A lone histidine sits among the leucines, valines and charged side chains of a mostly helical site on the target, an antitoxin Xre-like helix-turn-helix domain-containing protein from Gammaproteobacteria.

Target sequence: MLATNRVQAKTVNKVESRVLAKAVTKLFKYWGISQDAQCSLLGISPSSRKKIKSMEEGLVGIPTGRDSYERVGYLLAIHKALRLLYPQNPELLYGWVTMRNQKFDGRTPLEVMTEDGYLGIAKVSRYLDMNRVH

The starting design is a 64-residue minibinder: SIYRFLASFFSSPDEAFEFFVDYLDEMTDDDVEEVIEILESFADGPDAETVREYIEEIRELRRR

Folding the sequences together gives this model.
């Protein structure tokens, strides 16, 4: 019942894919995270990091992959949730993912997302959704 | 469409318009209306005039 933020590949055309790619890479810049972390969040090899530059420029869409669009959907949902939680605090809005968090046993949310893969990204997104309700 | 996932992505109508403007020629009419809805989300705040100006600009670009 908590699948409301999913983006599925078969419902996304080429223009939409380029828009999503530009949005998620803009989010990575707001978070100030490394290219290795960006590749990990997108589920692509570090050897494909040049694709990130093309995504930023609006030239290519989301990389093809099993979970690629679902990852992007959760990442954008994380940003949406943080904007709702911290509408007037840009330091928390953009810094939250790199801050250590007791709810993740001392890991940062970024560590959870990069180390635990797709399920880690989903976990962080769902955690933020539960906090908005509370 | 997927553009509603970006509804809360932007912090200002300026940011939203600048993000989408280069894609407007490639979008369907329904997609463009979703972008207009994103801009309208700022209309209840101090940017109401800016929102109206951007929406009119989008509609003018689409009339060509």
């Amino acid at each position: 019942m908590l699948a409301t933020n999913r983006v599925q590949a078969k419902t996304v055309n080429k223009v939409e894919s380029r828009v999503l790619a530009k949005a998620v890479t803009k989010l990575f810049k707001y978070w100030g995270i490394s290219q290795d972390a960006q590749c990990s969040l997108l589920g692509i090899s570090p050897s494909s990091r040049k694709k990130i530059k093309s995504m930023e420029e609006g030239l290519v869409g989301i990389p093809t992959g099993r979970d690629s669009y679902e990852r992007v959907g959760y990442l954008l949902a994380i940003h949406k949730a943080l904007r709702l939680l911290y509408p007037q605090n840009p330091e928390l809005l953009y810094g939250w993912v790199t801050m250590r968090n007791q709810k993740f046993d001392g890991r940062t949310p970024l560590e959870v997302m990069t180390e635990d893969g797709y399920l880690g990204i989903a976990k962080v997104s769902r955690y933020l959704d539960m906090n908005r309700v509370h | 469409s997927i553009y509603r996932f970006l509804a809360s992505f932007f912090s200002s109508p300026d940011e939203a318009f600048e993000f989408f403007v280069d894609y407007l020629d490639e979008m369907t009419d329904d997609d463009v209306e979703e972008v207009i809805e994103i801009l309208e989300s700022f209309a209840d705040g101090p940017d109401a005039e800016t929102v109206r100006e951007y929406i009119e600009e989008i509609r003018e670009l689409r009339r060509r």

All structures here are computer models, and all effects on binding are predicted from them rather than measured. Each trial makes substitutions in the running best, initially the starting design.

## Trial 1: F9Q+S11W

Problem: In a binder loop, F9 nestles among target A23, K26, L27, L76 and H79, while S11 grazes target R83. What does F9Q+S11W do?

Solution: The pair is predicted to be strongly deleterious. Q9 meets only target L76 and K80, and W11 rests against R83 and L84. Losing the ring from a largely hydrophobic pocket probably outweighs the new contacts, though the two effects are not separated.

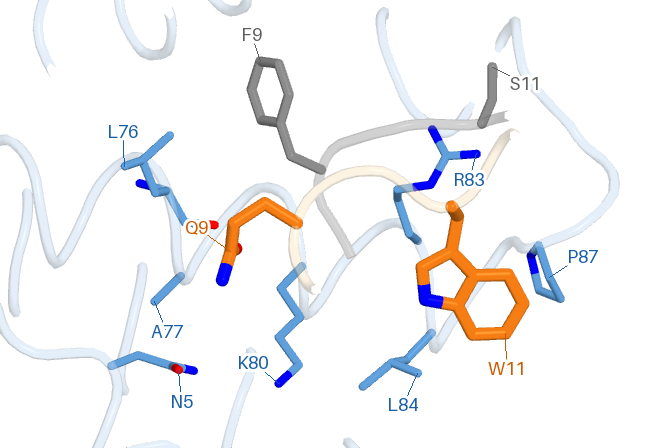
F9Q+S11W near target L76, K80, R83 and L84, with old side chains gray, new ones orange and target residues blue. These views use one predicted model apiece and draw its polar contacts as dashes; only those that persist from model to model count as bonds in the text.

## Trial 2: S8G

Problem: Binder loop residue S8 touches target K80, and its backbone hydrogen-bonds to R83. How does S8G fare?

Solution: S8G is predicted to be beneficial and is carried forward. G8 keeps the backbone bond but leaves K80, while binder I2 gains target V12 and V19. Glycine's flexibility may let the loop settle with less strain.

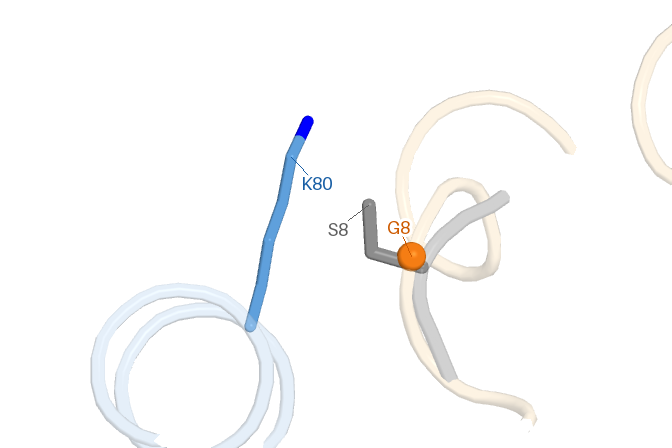
S8G beside target K80.

## Trial 3: S11P

Problem: S11, in the same binder loop, only brushes target R83. What follows from S11P?

Solution: The change is predicted to be neutral, so the running best stands. P11 makes marginal contact with target Y30, R83 and Y94, perhaps too little to matter.

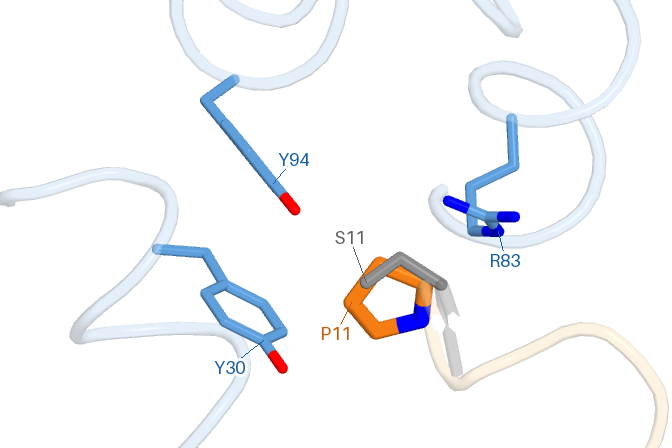
S11P with target Y30, R83 and Y94.

## Trial 4: F9N

Problem: Binder F9 occupies the pocket of target A23, K26, L27, L76 and H79, with a backbone hydrogen bond to H79. What is the effect of F9N?

Solution: It is predicted to be strongly deleterious. Of the pocket residues, N9 retains only H79, and its backbone bonds to target R83 instead. A small polar amide apparently cannot replace the ring's broad nonpolar surface.

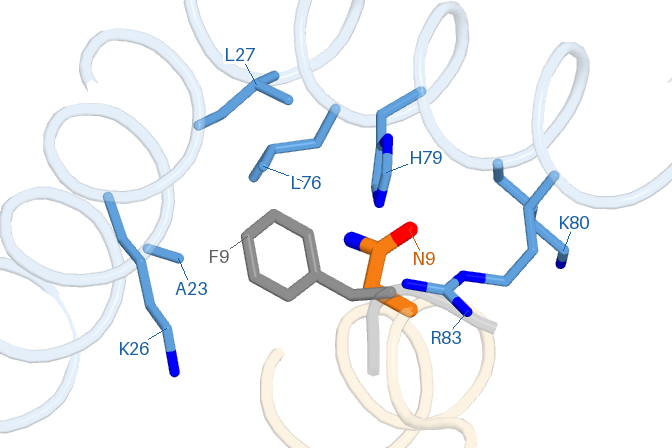
F9N among target A23, K26, L27, L76 and H79.

## Trial 5: I2M

Problem: I2, in the binder's first helix, lies against target V12, E16, V19 and L20. How does I2M compare?

Solution: Methionine is predicted to be deleterious here. It trades target V19 for Y69 and adds a backbone hydrogen bond to E16. Branched isoleucine may fit this surface better than a longer, more flexible chain.

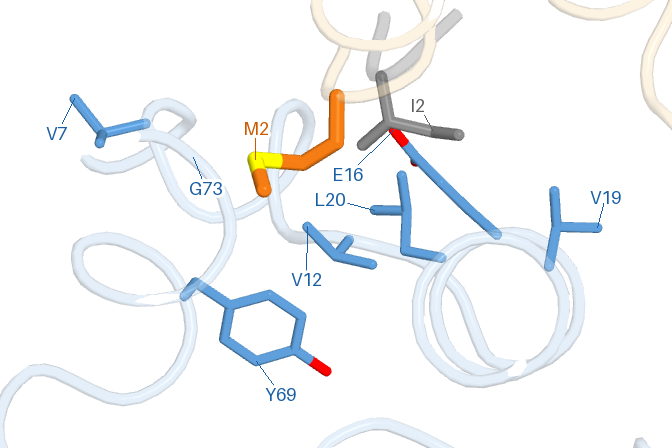
I2M with target V12, E16, V19, L20 and Y69.

## Trial 6: F20W

Problem: F20, in the binder's second helix, just reaches target V19. What happens with F20W?

Solution: This substitution is predicted to be deleterious. W20 makes fuller contact with V19, while binder I2 loses target V12. The contacts do not clearly explain the result, though the larger ring may crowd its neighbours.

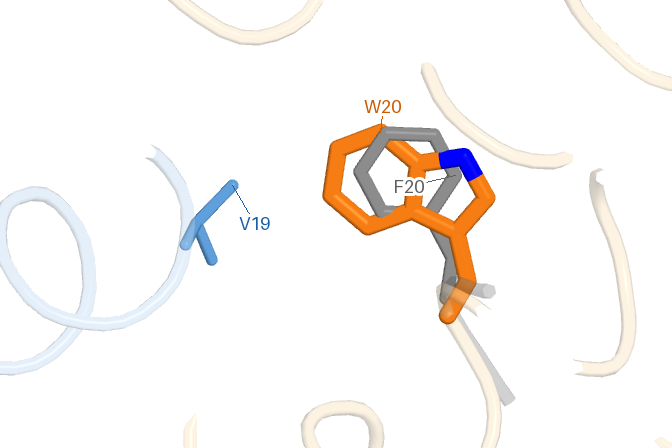
F20W beside target V19.

## Trial 7: Y23F

Problem: Y23, also in the binder's second helix, leans on target R18, V19 and K22. What does removing its hydroxyl with Y23F do?

Solution: Y23F is predicted to be beneficial and joins the running best. F23 touches the same residues, so the contacts offer no direct explanation. A less polar ring may better suit valine and the hydrocarbon stems of arginine and lysine.

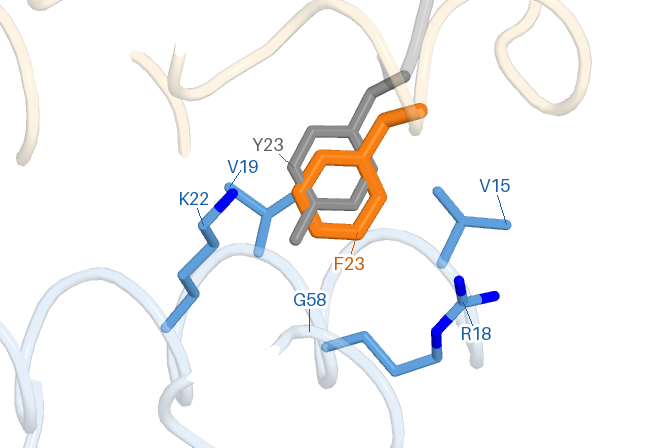
Y23F with target V15, R18, V19 and K22.

## Trial 8: F9A+E18R

Problem: Binder F9 now touches target Y30 as well as its pocket, while E18, in the binder's second helix, skims target K22. How does F9A+E18R fare?

Solution: The combination is predicted to be strongly deleterious. A9 makes only a backbone hydrogen bond to target H79, binder E15 loses its bonds to target K26 and Y30, and the new arginine remains peripheral. The emptied pocket is the likely cause, although the charge reversal may contribute.

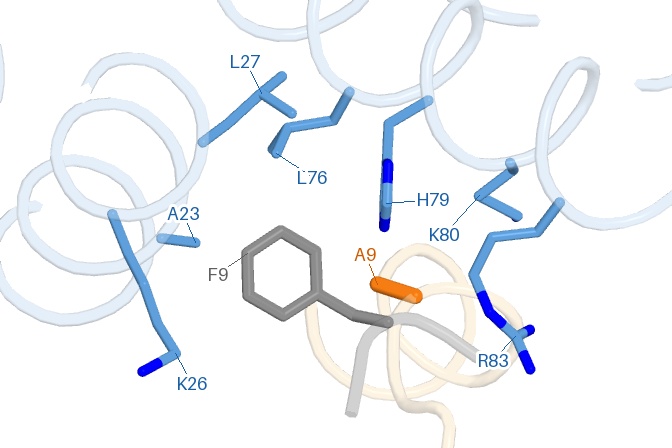
F9A among target A23, K26, L27, L76 and H79.

## Trial 9: Y3L+F5L

Problem: In the binder's first helix, Y3 lightly contacts target E16 and V19, and F5 lies along target N5, R6, V7 and G73. What comes of Y3L+F5L?

Solution: The pair is predicted to be beneficial, and both substitutions are kept. L3 settles against E16 and V19, L5 shifts to target L20, and binder L6 gains target L20, A23 and L76. Smaller side chains may let the helix seat more snugly, but neither can be credited alone.

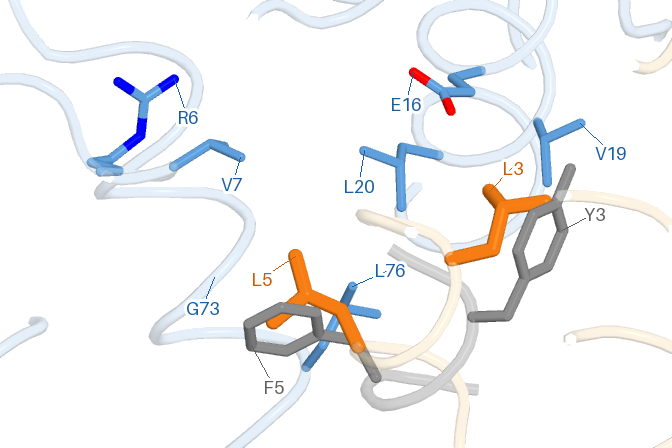
Y3L+F5L with target V7, E16, V19, L20 and L76.

## Trial 10: E26D+M27P

Problem: Binder E26 ends the second helix, touching target V15 and forming a salt bridge with R18. M27, in the following loop, grazes target V15 and V19. What does E26D+M27P do?

Solution: Together they are predicted to be strongly deleterious. Neither new residue holds a steady target contact. Aspartate may be too short to reach, and proline may distort the backbone where the helix ends.

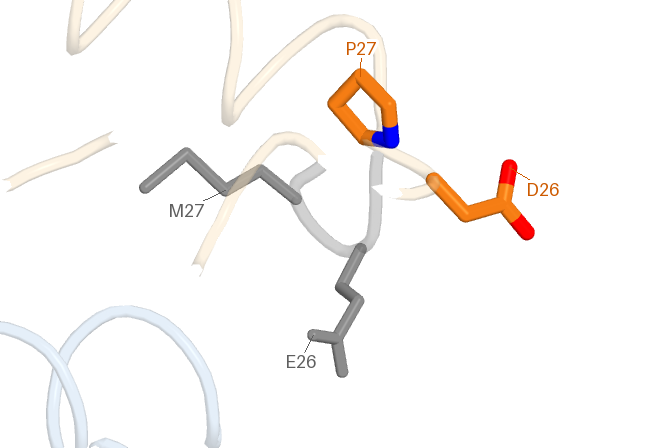
E26D+M27P, with the old binder laid onto the new pose and no target residue near enough to draw.

## Trial 11: E15S+F23R

Problem: In the binder's second helix, E15 forms a salt bridge with target K26 and a hydrogen bond with Y30, while F23 covers target V15, R18, V19 and K22. How does E15S+F23R compare?

Solution: This variant is predicted to be strongly deleterious. S15 has no lasting target contact, and R23 hydrogen-bonds to the backbone of target G58 but sits near the positive R18. Lost polar bonds, lost ring contacts and charge repulsion could all contribute.

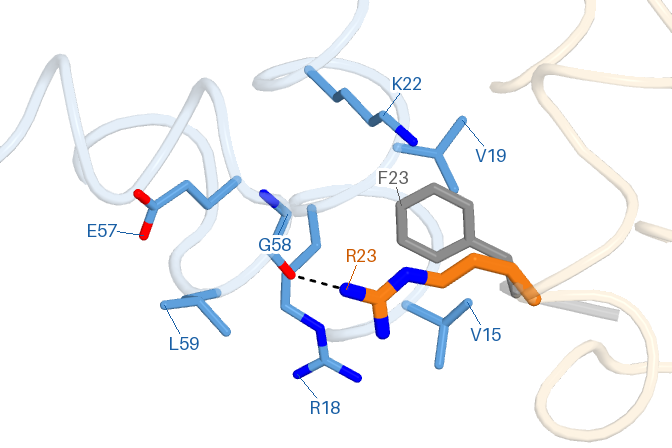
F23R with target V15, R18, V19, K22 and G58.

## Trial 12: D31Y

Problem: D31, in the binder's third helix, sits against target E16, another negative residue. What is the effect of D31Y?

Solution: It is predicted to be deleterious. Y31 removes the like-charge pairing and hydrogen-bonds to E16, but binder L3 loses E16 and binder F20 loses target V19. The bulky ring may displace these nearby contacts.

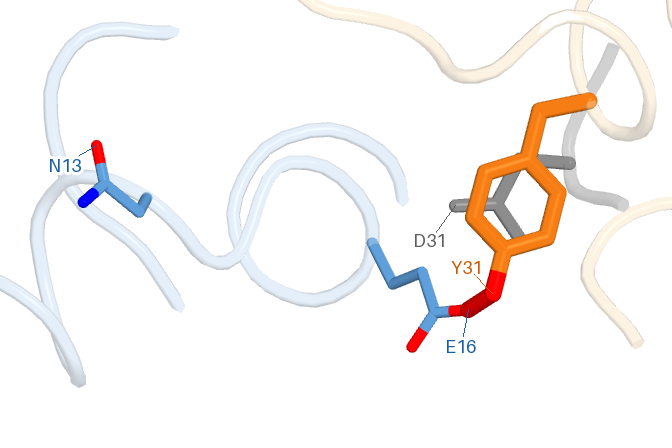
D31Y beside target N13 and E16.

## Trial 13: F9W

Problem: Binder F9 sits among target A23, K26, L27, L76 and H79. What happens with F9W?

Solution: Tryptophan is predicted to be neutral, and F9 stays. W9 contacts the same residues and hydrogen-bonds to the backbone of L76. The pocket seems to accept either aromatic side chain.

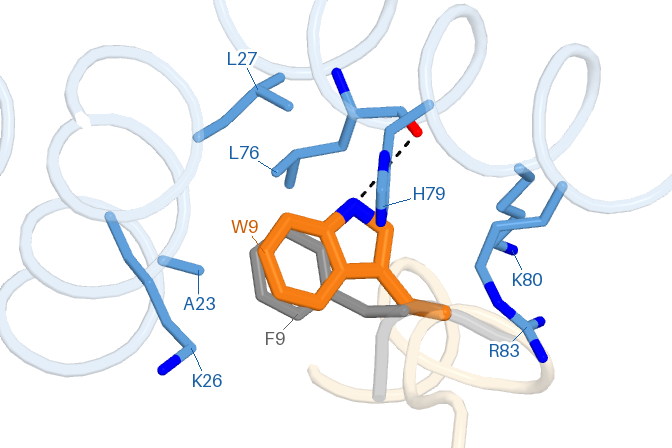
F9W among target A23, K26, L27, L76 and H79.

## Trial 14: E26H

Problem: Binder E26 rests on target V15 and pairs with the charge of R18. How does E26H fare?

Solution: The exchange is predicted to be neutral and is not kept. H26 retains V15 without the salt bridge, suggesting that the bridge adds little, perhaps because water competes for both charges.

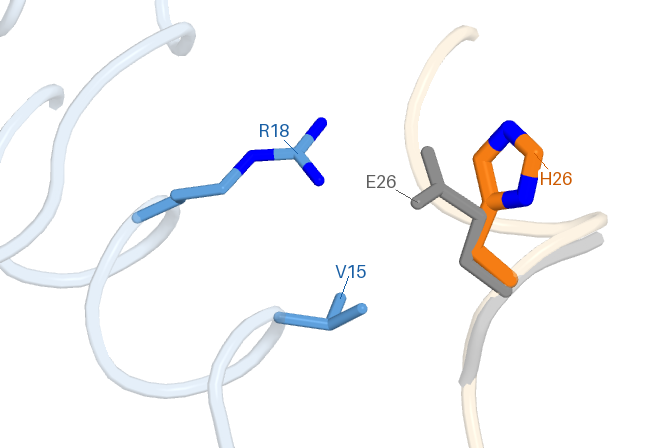
E26H with target V15 and R18.

## Trial 15: E26Y

Problem: What if E26Y puts a larger ring where binder E26 meets target V15 and R18?

Solution: This too is predicted to be neutral, leaving the running best unchanged. Y26 keeps only V15, supporting the inference that reach matters more here than charge.

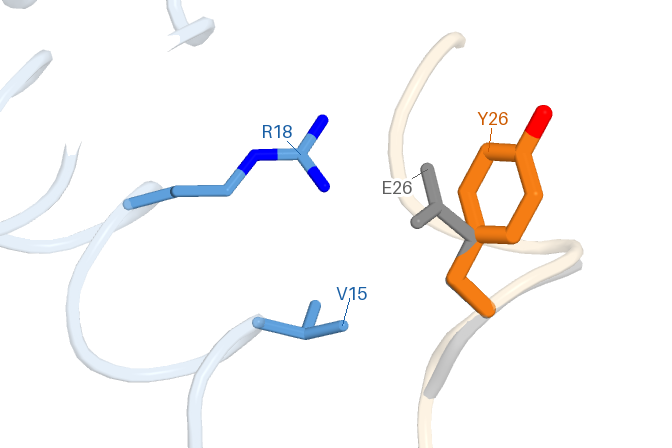
E26Y with target V15 and R18.

## Trial 16: F9Q+F20V

Problem: Binder F9 fills the pocket beside target H79, and binder F20 now rests against target V19. What follows from F9Q+F20V?

Solution: The pair is predicted to be strongly deleterious. The binder cannot be placed reliably, so its contacts are uncertain. Losing the ring at position 9 would fit the earlier trials, but the share due to F20V is unknown.

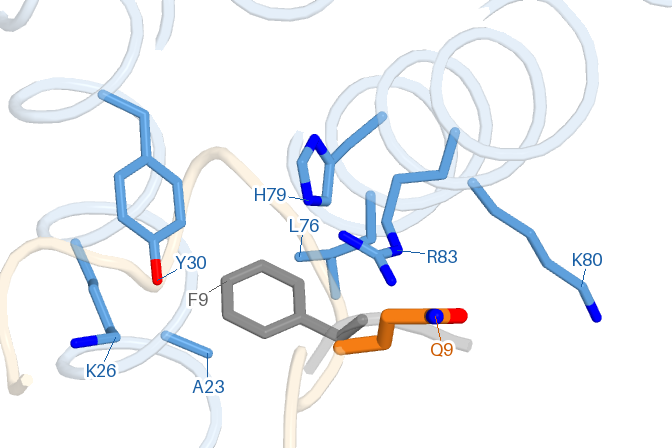
F9Q, with the variant laid onto the earlier design's pose, near target A23, K26, L76 and H79.

## Trial 17: F19L+E26M

Problem: In the binder's second helix, F19 spans target V19, K22, A23 and K26, while E26 meets target V15 and R18. What does F19L+E26M do?

Solution: These substitutions are predicted to be strongly deleterious. M26 keeps V15 without the salt bridge. L19 no longer reaches target K26, binder F9 and E15 stop nestling against that lysine, and E15 loses its bond to target Y30. Since position 26 tolerates other changes, F19L is the likelier cause, though it is not tested alone.

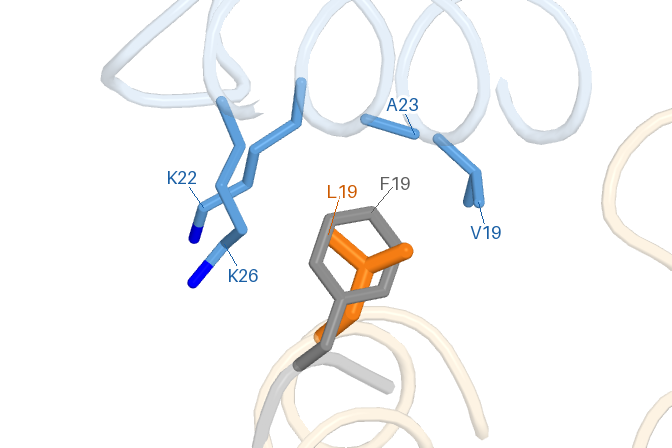
F19L with target V19, K22, A23 and K26.

## Trial 18: S1Y

Problem: S1, at the binder's amino terminus, makes faint contact with target E16. How does S1Y compare?

Solution: S1Y is predicted to be deleterious. Y1 finds no steady partner on the target, although binder D31 gains a hydrogen bond to target N13. These contacts leave the decline unexplained.

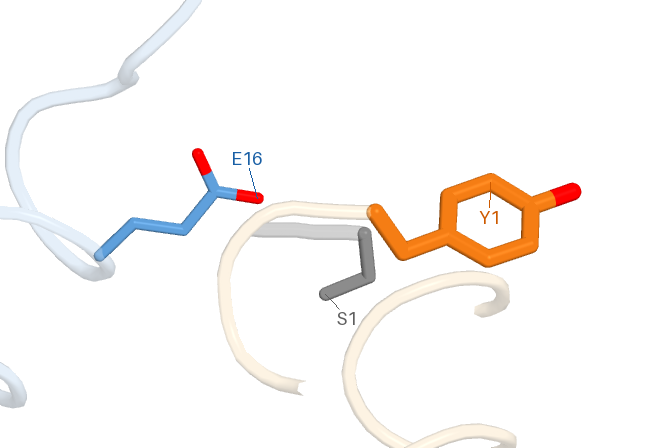
S1Y near target E16.

## What the target favors

The overall best design carries Y3L+F5L+S8G+Y23F: SILRLLAGFFSSPDEAFEFFVDFLDEMTDDDVEEVIEILESFADGPDAETVREYIEEIRELRRR

Together these substitutions are predicted to be strongly beneficial relative to the start, and the interface is modelled with confidence.

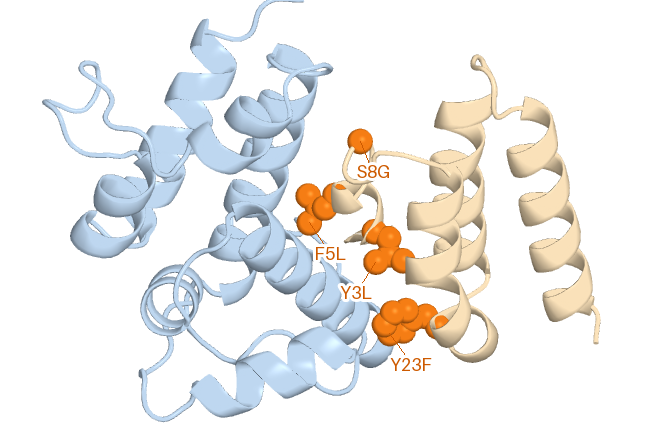
The whole final complex, with the target pale blue, the binder pale orange and side chains that differ from the start as orange spheres.

Above all, the predictions favor an aromatic residue, phenylalanine or tryptophan, at binder position 9, in the pocket of target A23, K26, L27, L76 and H79. Glycine is preferred to serine beside it at position 8, where the backbone bonds to target R83.

Along the target helix from V15 to K26, they favor nonpolar cover: aliphatic I2, L3, L5 and L6 from the binder's first helix, and aromatic F19, F20 and F23 from its second. Binder E15 supplies a polar partner for target K26 and Y30, though its contribution is not isolated. Binder position 26 accepts glutamate, histidine or tyrosine, all of which reach target V15.

The predictions argue against small or polar aliphatic residues at binder position 9, methionine at 2, tryptophan at 20 and tyrosine at 1 or 31. On the weaker evidence of paired substitutions, they also disfavor serine at 15, leucine at 19, arginine at 23, and aspartate at 26 with proline at 27.